Interviewer: The surface this nanobody covers on its target, an ATP-binding protein, takes in a helix, a neighbouring strand and the hydrophobic groove between them.

The target sequence is MEITIGVQHHPRELTLESDQPADEVVAAVQAAVEGRTSTLDLTDTRGRRVVVPAAALGYVEIGAETKGRVGFGQV

The starting nanobody is QVQLQESGGGLVQAGGSLRLSCAAAGRTDSIRVMGWFRQAPGKEREFVGTMLRSSGSTYYADSVKGRFIISRDNAKNTVYLQMNSLKPEDTAVYYCAAFAFDERRLLFKFYWGQGTQVTVSS

How do they meet?

Designer: Every structure and outcome here is computed, not measured. Numbering runs sequentially along each chain. The binder's CDR3 pairs with the strand, its L106, F108 and F110 making backbone hydrogen bonds to target I62, V60 and G58. CDR2 covers the end of the helix, around target E34.

Interviewer: The first round combines L52I, F99H and F108T. Is that a better or a worse binder?

Designer: A far worse one, by prediction, so the start remains our reference, the best design so far. Originally L52 rests against target E34, F99 against target V33, and F108 against target V26, V29, Q30 and V60. The variant has no reliable placement. Lost hydrophobic packing is a plausible cause, but no single swap can be blamed.

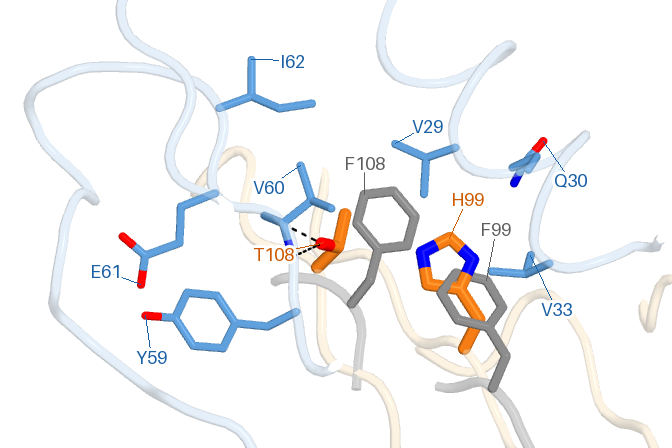
F108T and F99H near target V29, Q30, V33 and V60, with old side chains gray, new ones orange and target residues blue. Only one of the repeated predictions is pictured each time, with dashes for its possible hydrogen bonds; a bond that most other predictions lack is treated as absent in the text.

Interviewer: How do S57I in CDR2 and K109E in CDR3 affect the bound state?

Designer: It is predicted to be stabilised, and this becomes the reference. Position 57 has no lasting target contact either way, while 109 only grazes target G58 and Y59 with either charge. The contacts don't explain the gain.

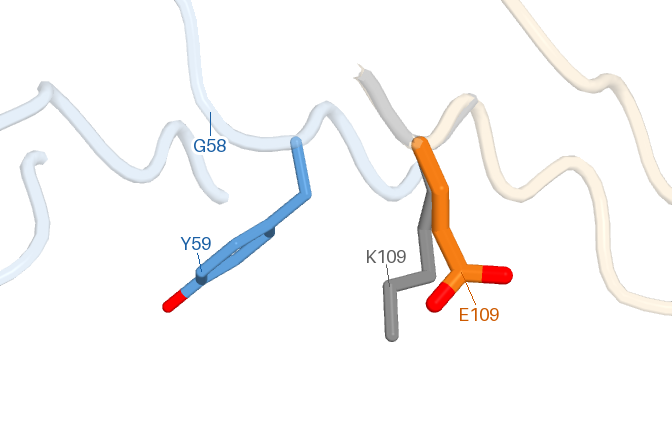
K109E beside target G58 and Y59.

Interviewer: Would L52P with F101R tighten or loosen the grip?

Designer: Loosen it, in the model, so neither is kept. Proline still meets target E34, but arginine only brushes target V26, where CDR3's F101 sits snugly. Framework R45 also loses contact with target A55. Either the missing ring or a constrained CDR2 backbone could be responsible.

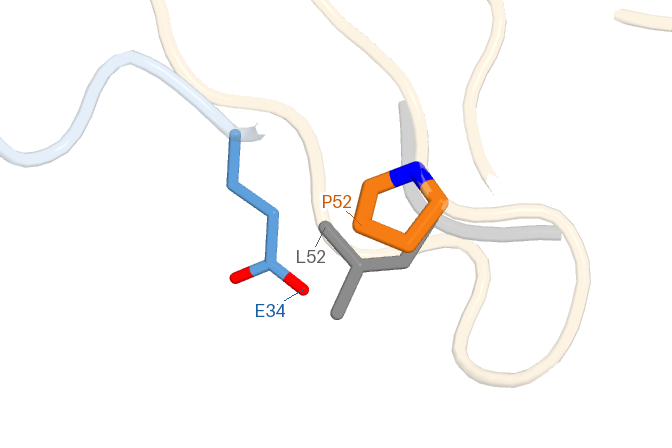
L52P beside target E34.

Interviewer: I only have budget for improvements. Does F110L qualify?

Designer: It doesn't; predicted binding goes down, and F110 stays. Leucine keeps the backbone bond and the packing against target V33, L57 and G58, but lacks the ring's reach to target Y59 and V60. Binder L107 also loses target Y59. In this setting, the smaller side chain seems to cover the strand less well.

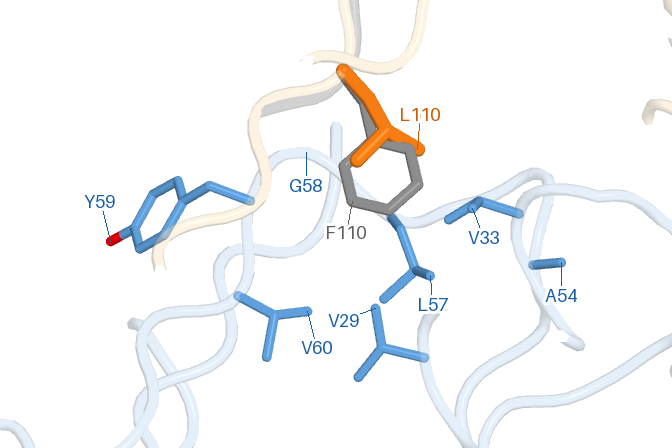
F110L among target V33, L57, G58, Y59 and V60.

Interviewer: Do L52R, F99L and F108L together make a better or a worse binder?

Designer: A better one, as computed, and all three enter the reference. R52 turns simple packing against target E34 into a salt bridge, though it lies near the like charge of target R36. L99 holds target V33 and adds Q30, while L108 gives up target Q30 but retains V26, V29 and V60. The binder's own V33 now meets target Q30 and E34, and binder R45 leaves target A55. Charge pairing and repacking may both help, but this round cannot separate them.

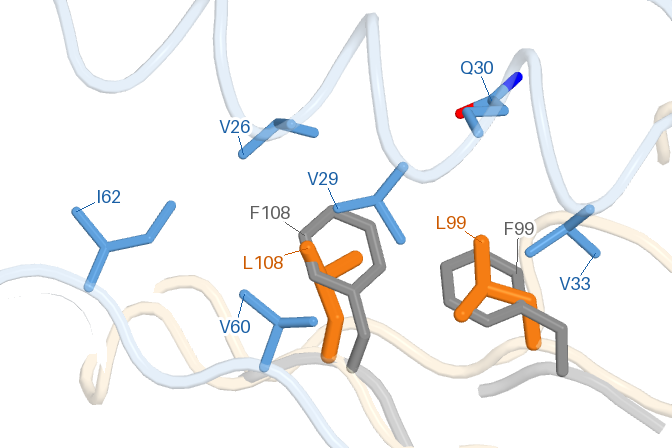
F108L and F99L against target V26, V29, Q30, V33 and V60.

Interviewer: What does R52H do to the bound state?

Designer: The modelled complex is greatly destabilised, so R52 stays. The salt bridge to target E34 gives way to glancing contact with target Q30 and E34. Histidine is shorter and mostly neutral, which probably makes it a poor partner for that carboxylate.

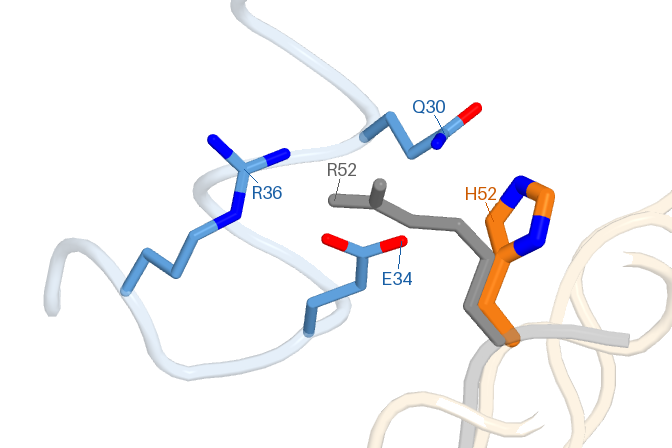
R52H near target Q30, E34 and R36.

Interviewer: Would Y59R, L106P and L108G tighten or loosen the grip?

Designer: Loosen it severely, the prediction says, and they are dropped. In the reference, binder Y59 lies against target E34 and R36, while L106 and L108 pair with the strand. No credible bound arrangement remains. Proline cannot donate a backbone hydrogen bond, glycine offers no side chain, and arginine may repel target R36, so each is suspect.

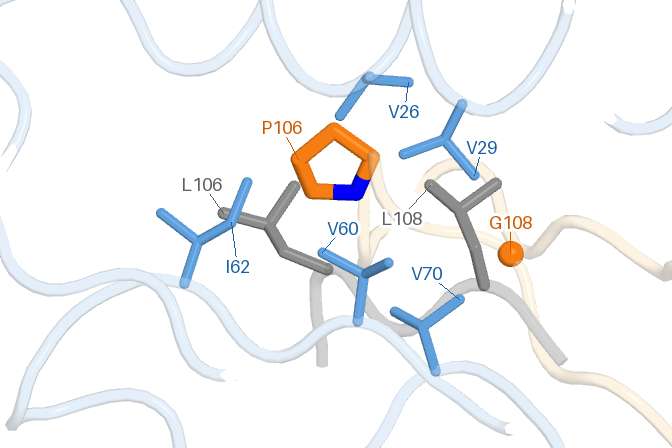
L108G and L106P near target V26, V29, V60 and I62.

Interviewer: Does T50W with L106A earn a place in the budget?

Designer: No; expected binding falls sharply. T50, in CDR2, nestles against target E34 and hydrogen-bonds to its backbone, while L106 covers target I62. The variant's position is uncertain. Tryptophan may crowd a small polar site, and alanine may leave target I62 exposed.

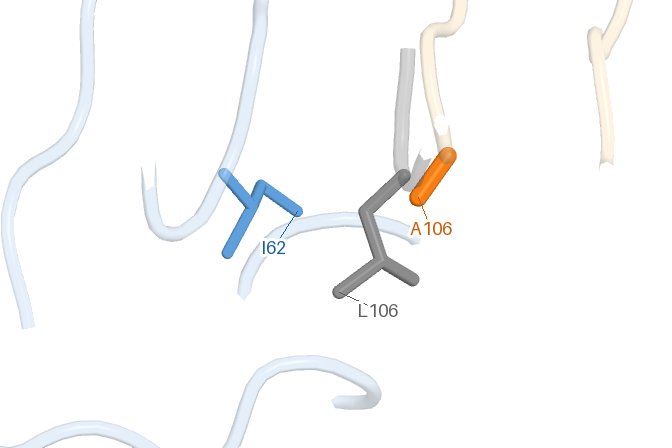
L106A beside target I62, with the variant laid onto the reference pose.

Interviewer: Is the binder better or worse with L108V alone?

Designer: Far worse, by prediction. Valine keeps the backbone bond to target V60, but of leucine's packing partners, target V26, V29 and V60, only V29 remains. Binder L99 also loses target Q30. Valine appears too short to span the groove, and leucine stays.

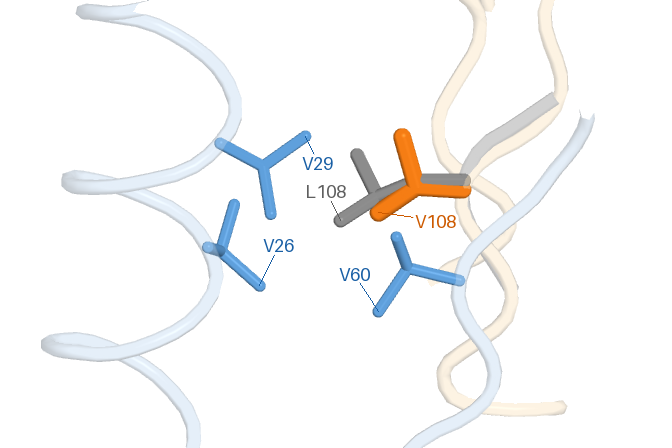
L108V among target V26, V29 and V60.

Interviewer: How would you characterise the impact of L106Y with L108P?

Designer: The computed bound state is heavily destabilised, and the reference stands. The two leucines bond to the backbone of target I62 and V60, whereas the variant finds no dependable pose. Proline plausibly breaks the strand pairing, though tyrosine's share is unknown.

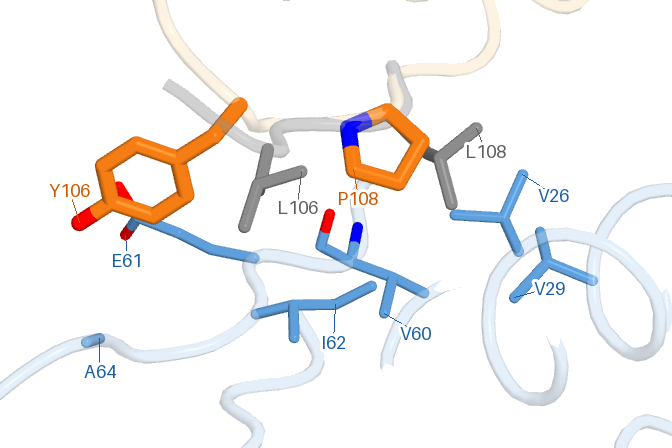
L108P and L106Y overlaid on the reference pose, near target V26, V29, V60 and I62.

Interviewer: Would F101V tighten or loosen the hold?

Designer: Loosen it, according to the model, so it is set aside. Phenylalanine reaches target V26, while valine makes no consistent contact, presumably for lack of length. A salt bridge appears between binder R105 and target E61, but apparently does not compensate.

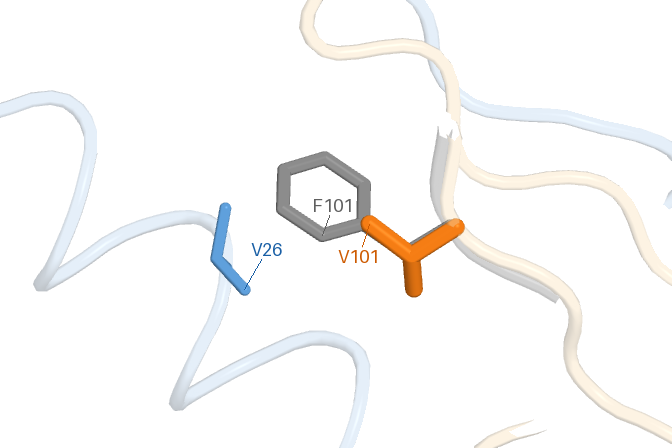
F101V near target V26.

Interviewer: Does F101Y qualify as an improvement?

Designer: It doesn't; predicted binding is about flat, and F101 remains. Tyrosine leans on target V26 just as phenylalanine does, suggesting that the ring does the work and the hydroxyl adds little.

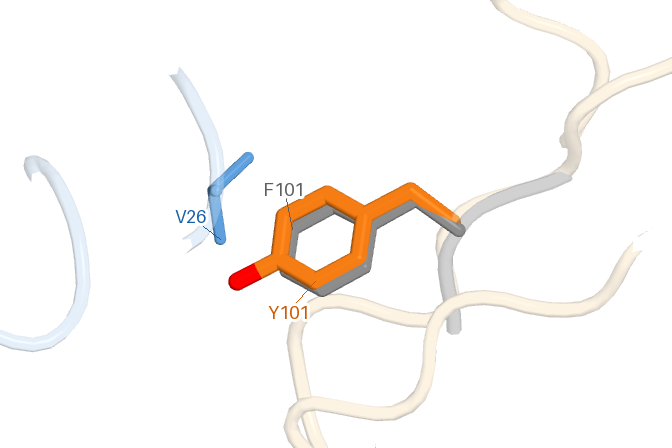
F101Y near target V26.

Interviewer: Do F101H and L108E give a better or a worse binder?

Designer: A much worse one is predicted, and neither is kept. Both positions lose target V26, although glutamate retains target V29 and V60 and the backbone bond, and binder R45 regains target A55. Burying a charge among valines is probably costly, but histidine may contribute too.

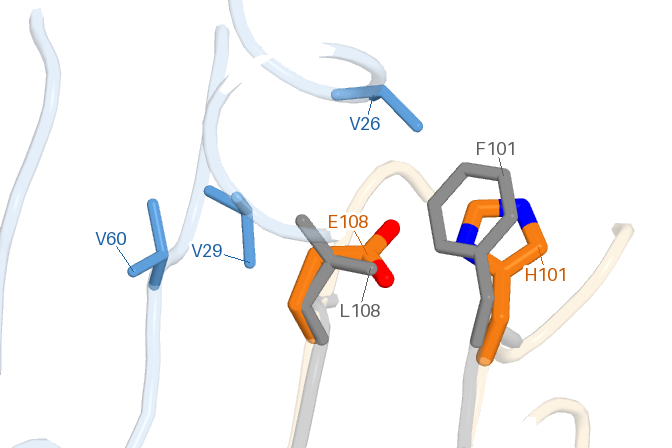
L108E and F101H near target V26, V29 and V60.

Interviewer: What is the impact of F110L on the current reference?

Designer: The modelled bound state is stabilised, and L110 is carried forward. Leucine stops packing against target G58 but keeps the backbone bond to it, along with target V33 and L57. Binder R45 gains target A55.

The same swap fares worse before L52R, F99L and F108L arrive. There, F110 also reaches target Y59 and V60; here it already lacks those contacts, so there may be less to lose by shrinking it.

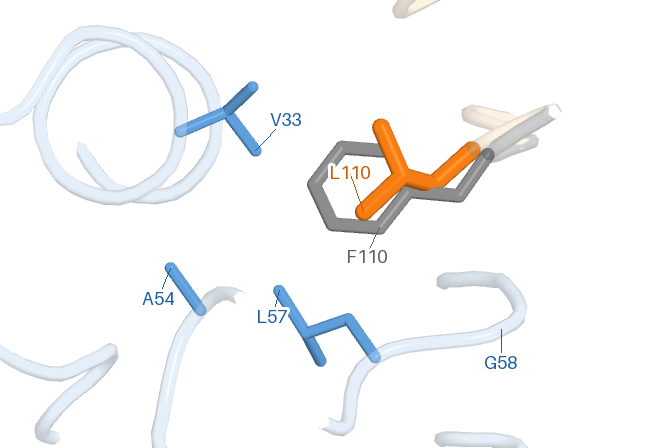
F110L among target V33, A54, L57 and G58.

Interviewer: Would L108I tighten or loosen the grip?

Designer: It is expected to loosen it, so L108 stays. Isoleucine meets the same target V26, V29 and V60 and keeps the backbone bond, so the contacts offer no explanation. Branching nearer the backbone may fit less comfortably.

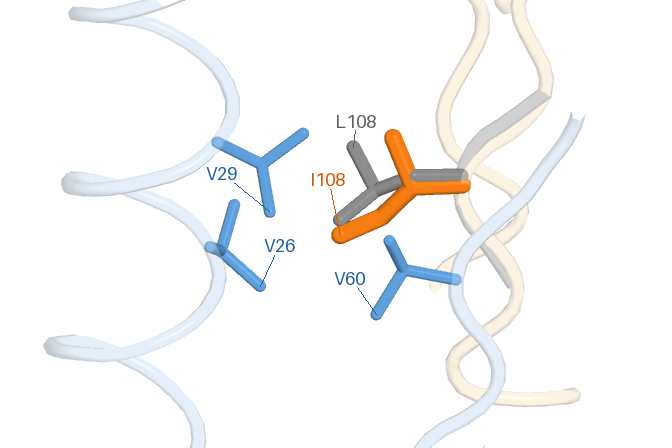
L108I among target V26, V29 and V60.

Interviewer: Are L99Y, L108M and L110T worth the budget?

Designer: No; computed binding drops steeply. The three leucines cover a largely hydrophobic patch including target V26, V29, V33, L57 and V60, and the variant cannot be placed with confidence. Added bulk, altered shape and greater polarity could each matter.

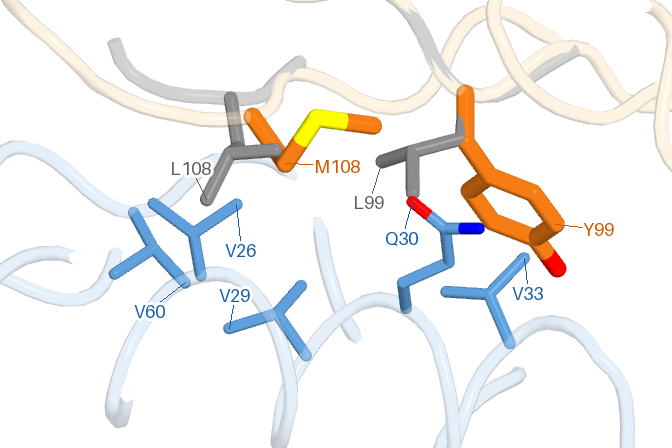
L99Y and L108M overlaid on the reference pose, near target V26, V29, Q30, V33 and V60.

Interviewer: Does R52M make a better or a worse binder?

Designer: A worse one, in the prediction, and arginine stays. Methionine lies against target E34 but cannot form the salt bridge. As it is also long and flexible, this suggests that arginine's charge matters as well as its reach.

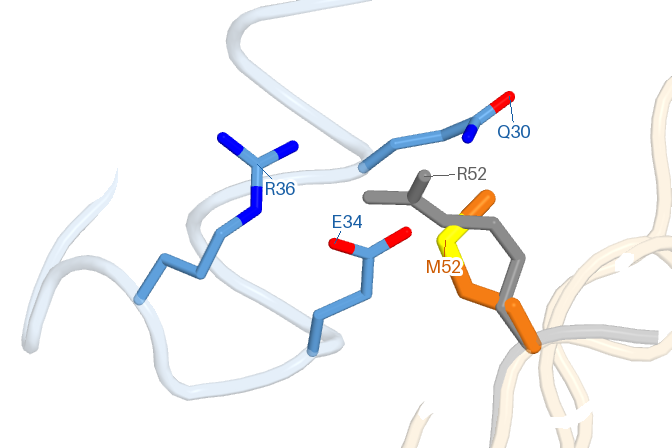
R52M near target Q30, E34 and R36.

Interviewer: How does the bound state respond to F101S, L106I and L110E?

Designer: It is predicted to be strongly destabilised, leaving the reference unchanged. The original side chains cover target V26, I62, V33 and L57, and no trustworthy pose emerges without them. Serine may be too small and glutamate ill suited to nonpolar neighbours, but the effects are entangled.

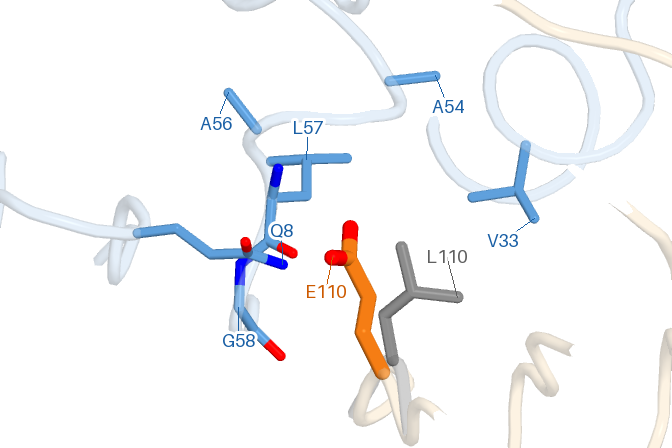
L110E overlaid on the reference pose, near target V33, L57 and G58.

Interviewer: Would L106F with L110N tighten or loosen the grip?

Designer: Loosen it greatly, as modelled, so both are discarded. L106 sits against target I62 and L110 against target V33 and L57, while the variant's contacts are unresolved. A polar amide in that hydrophobic site is a plausible problem, though the larger ring at 106 could be another.

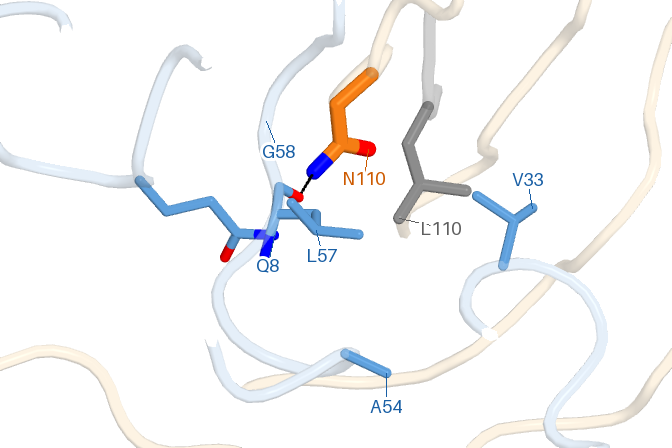
L110N near target V33, L57 and G58.

Interviewer: Which design comes out best overall?

Designer: The one carrying L52R, S57I, F99L, F108L, K109E and F110L. It is predicted to bind far better than the start, with a confidently modelled interface.

Its sequence is QVQLQESGGGLVQAGGSLRLSCAAAGRTDSIRVMGWFRQAPGKEREFVGTMRRSSGITYYADSVKGRFIISRDNAKNTVYLQMNSLKPEDTAVYYCAALAFDERRLLLELYWGQGTQVTVSS

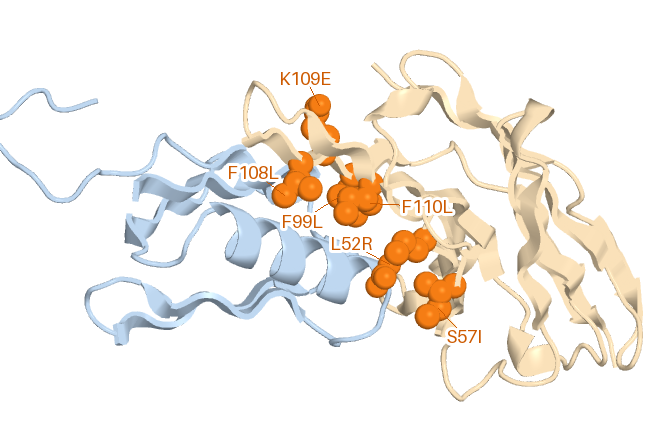
The whole final complex, with the target pale blue, the binder pale orange and side chains that differ from the start as orange spheres.

Interviewer: What does this target want from a binder?

Designer: The predictions favor a CDR3 that pairs its backbone with the target strand at binder positions 106, 108 and 110 and presents hydrophobic side chains. Leucine does best among the residues tried at 108, spanning target V26, V29 and V60. At 110, the choice between leucine and phenylalanine depends on the surrounding swaps. Position 101 wants phenylalanine or tyrosine against target V26. Leucines at 99 and 106 fit, though neither position is varied alone.

At the helix end, the predictions favor arginine at 52, paired with target E34 and flanked by binder T50 and Y59. They argue against removing that charge, shortening 101, or putting valine or isoleucine at 108. Combinations that bring proline into the pairing strand, or polar or charged residues into 108 or 110, are all predicted to bind far worse.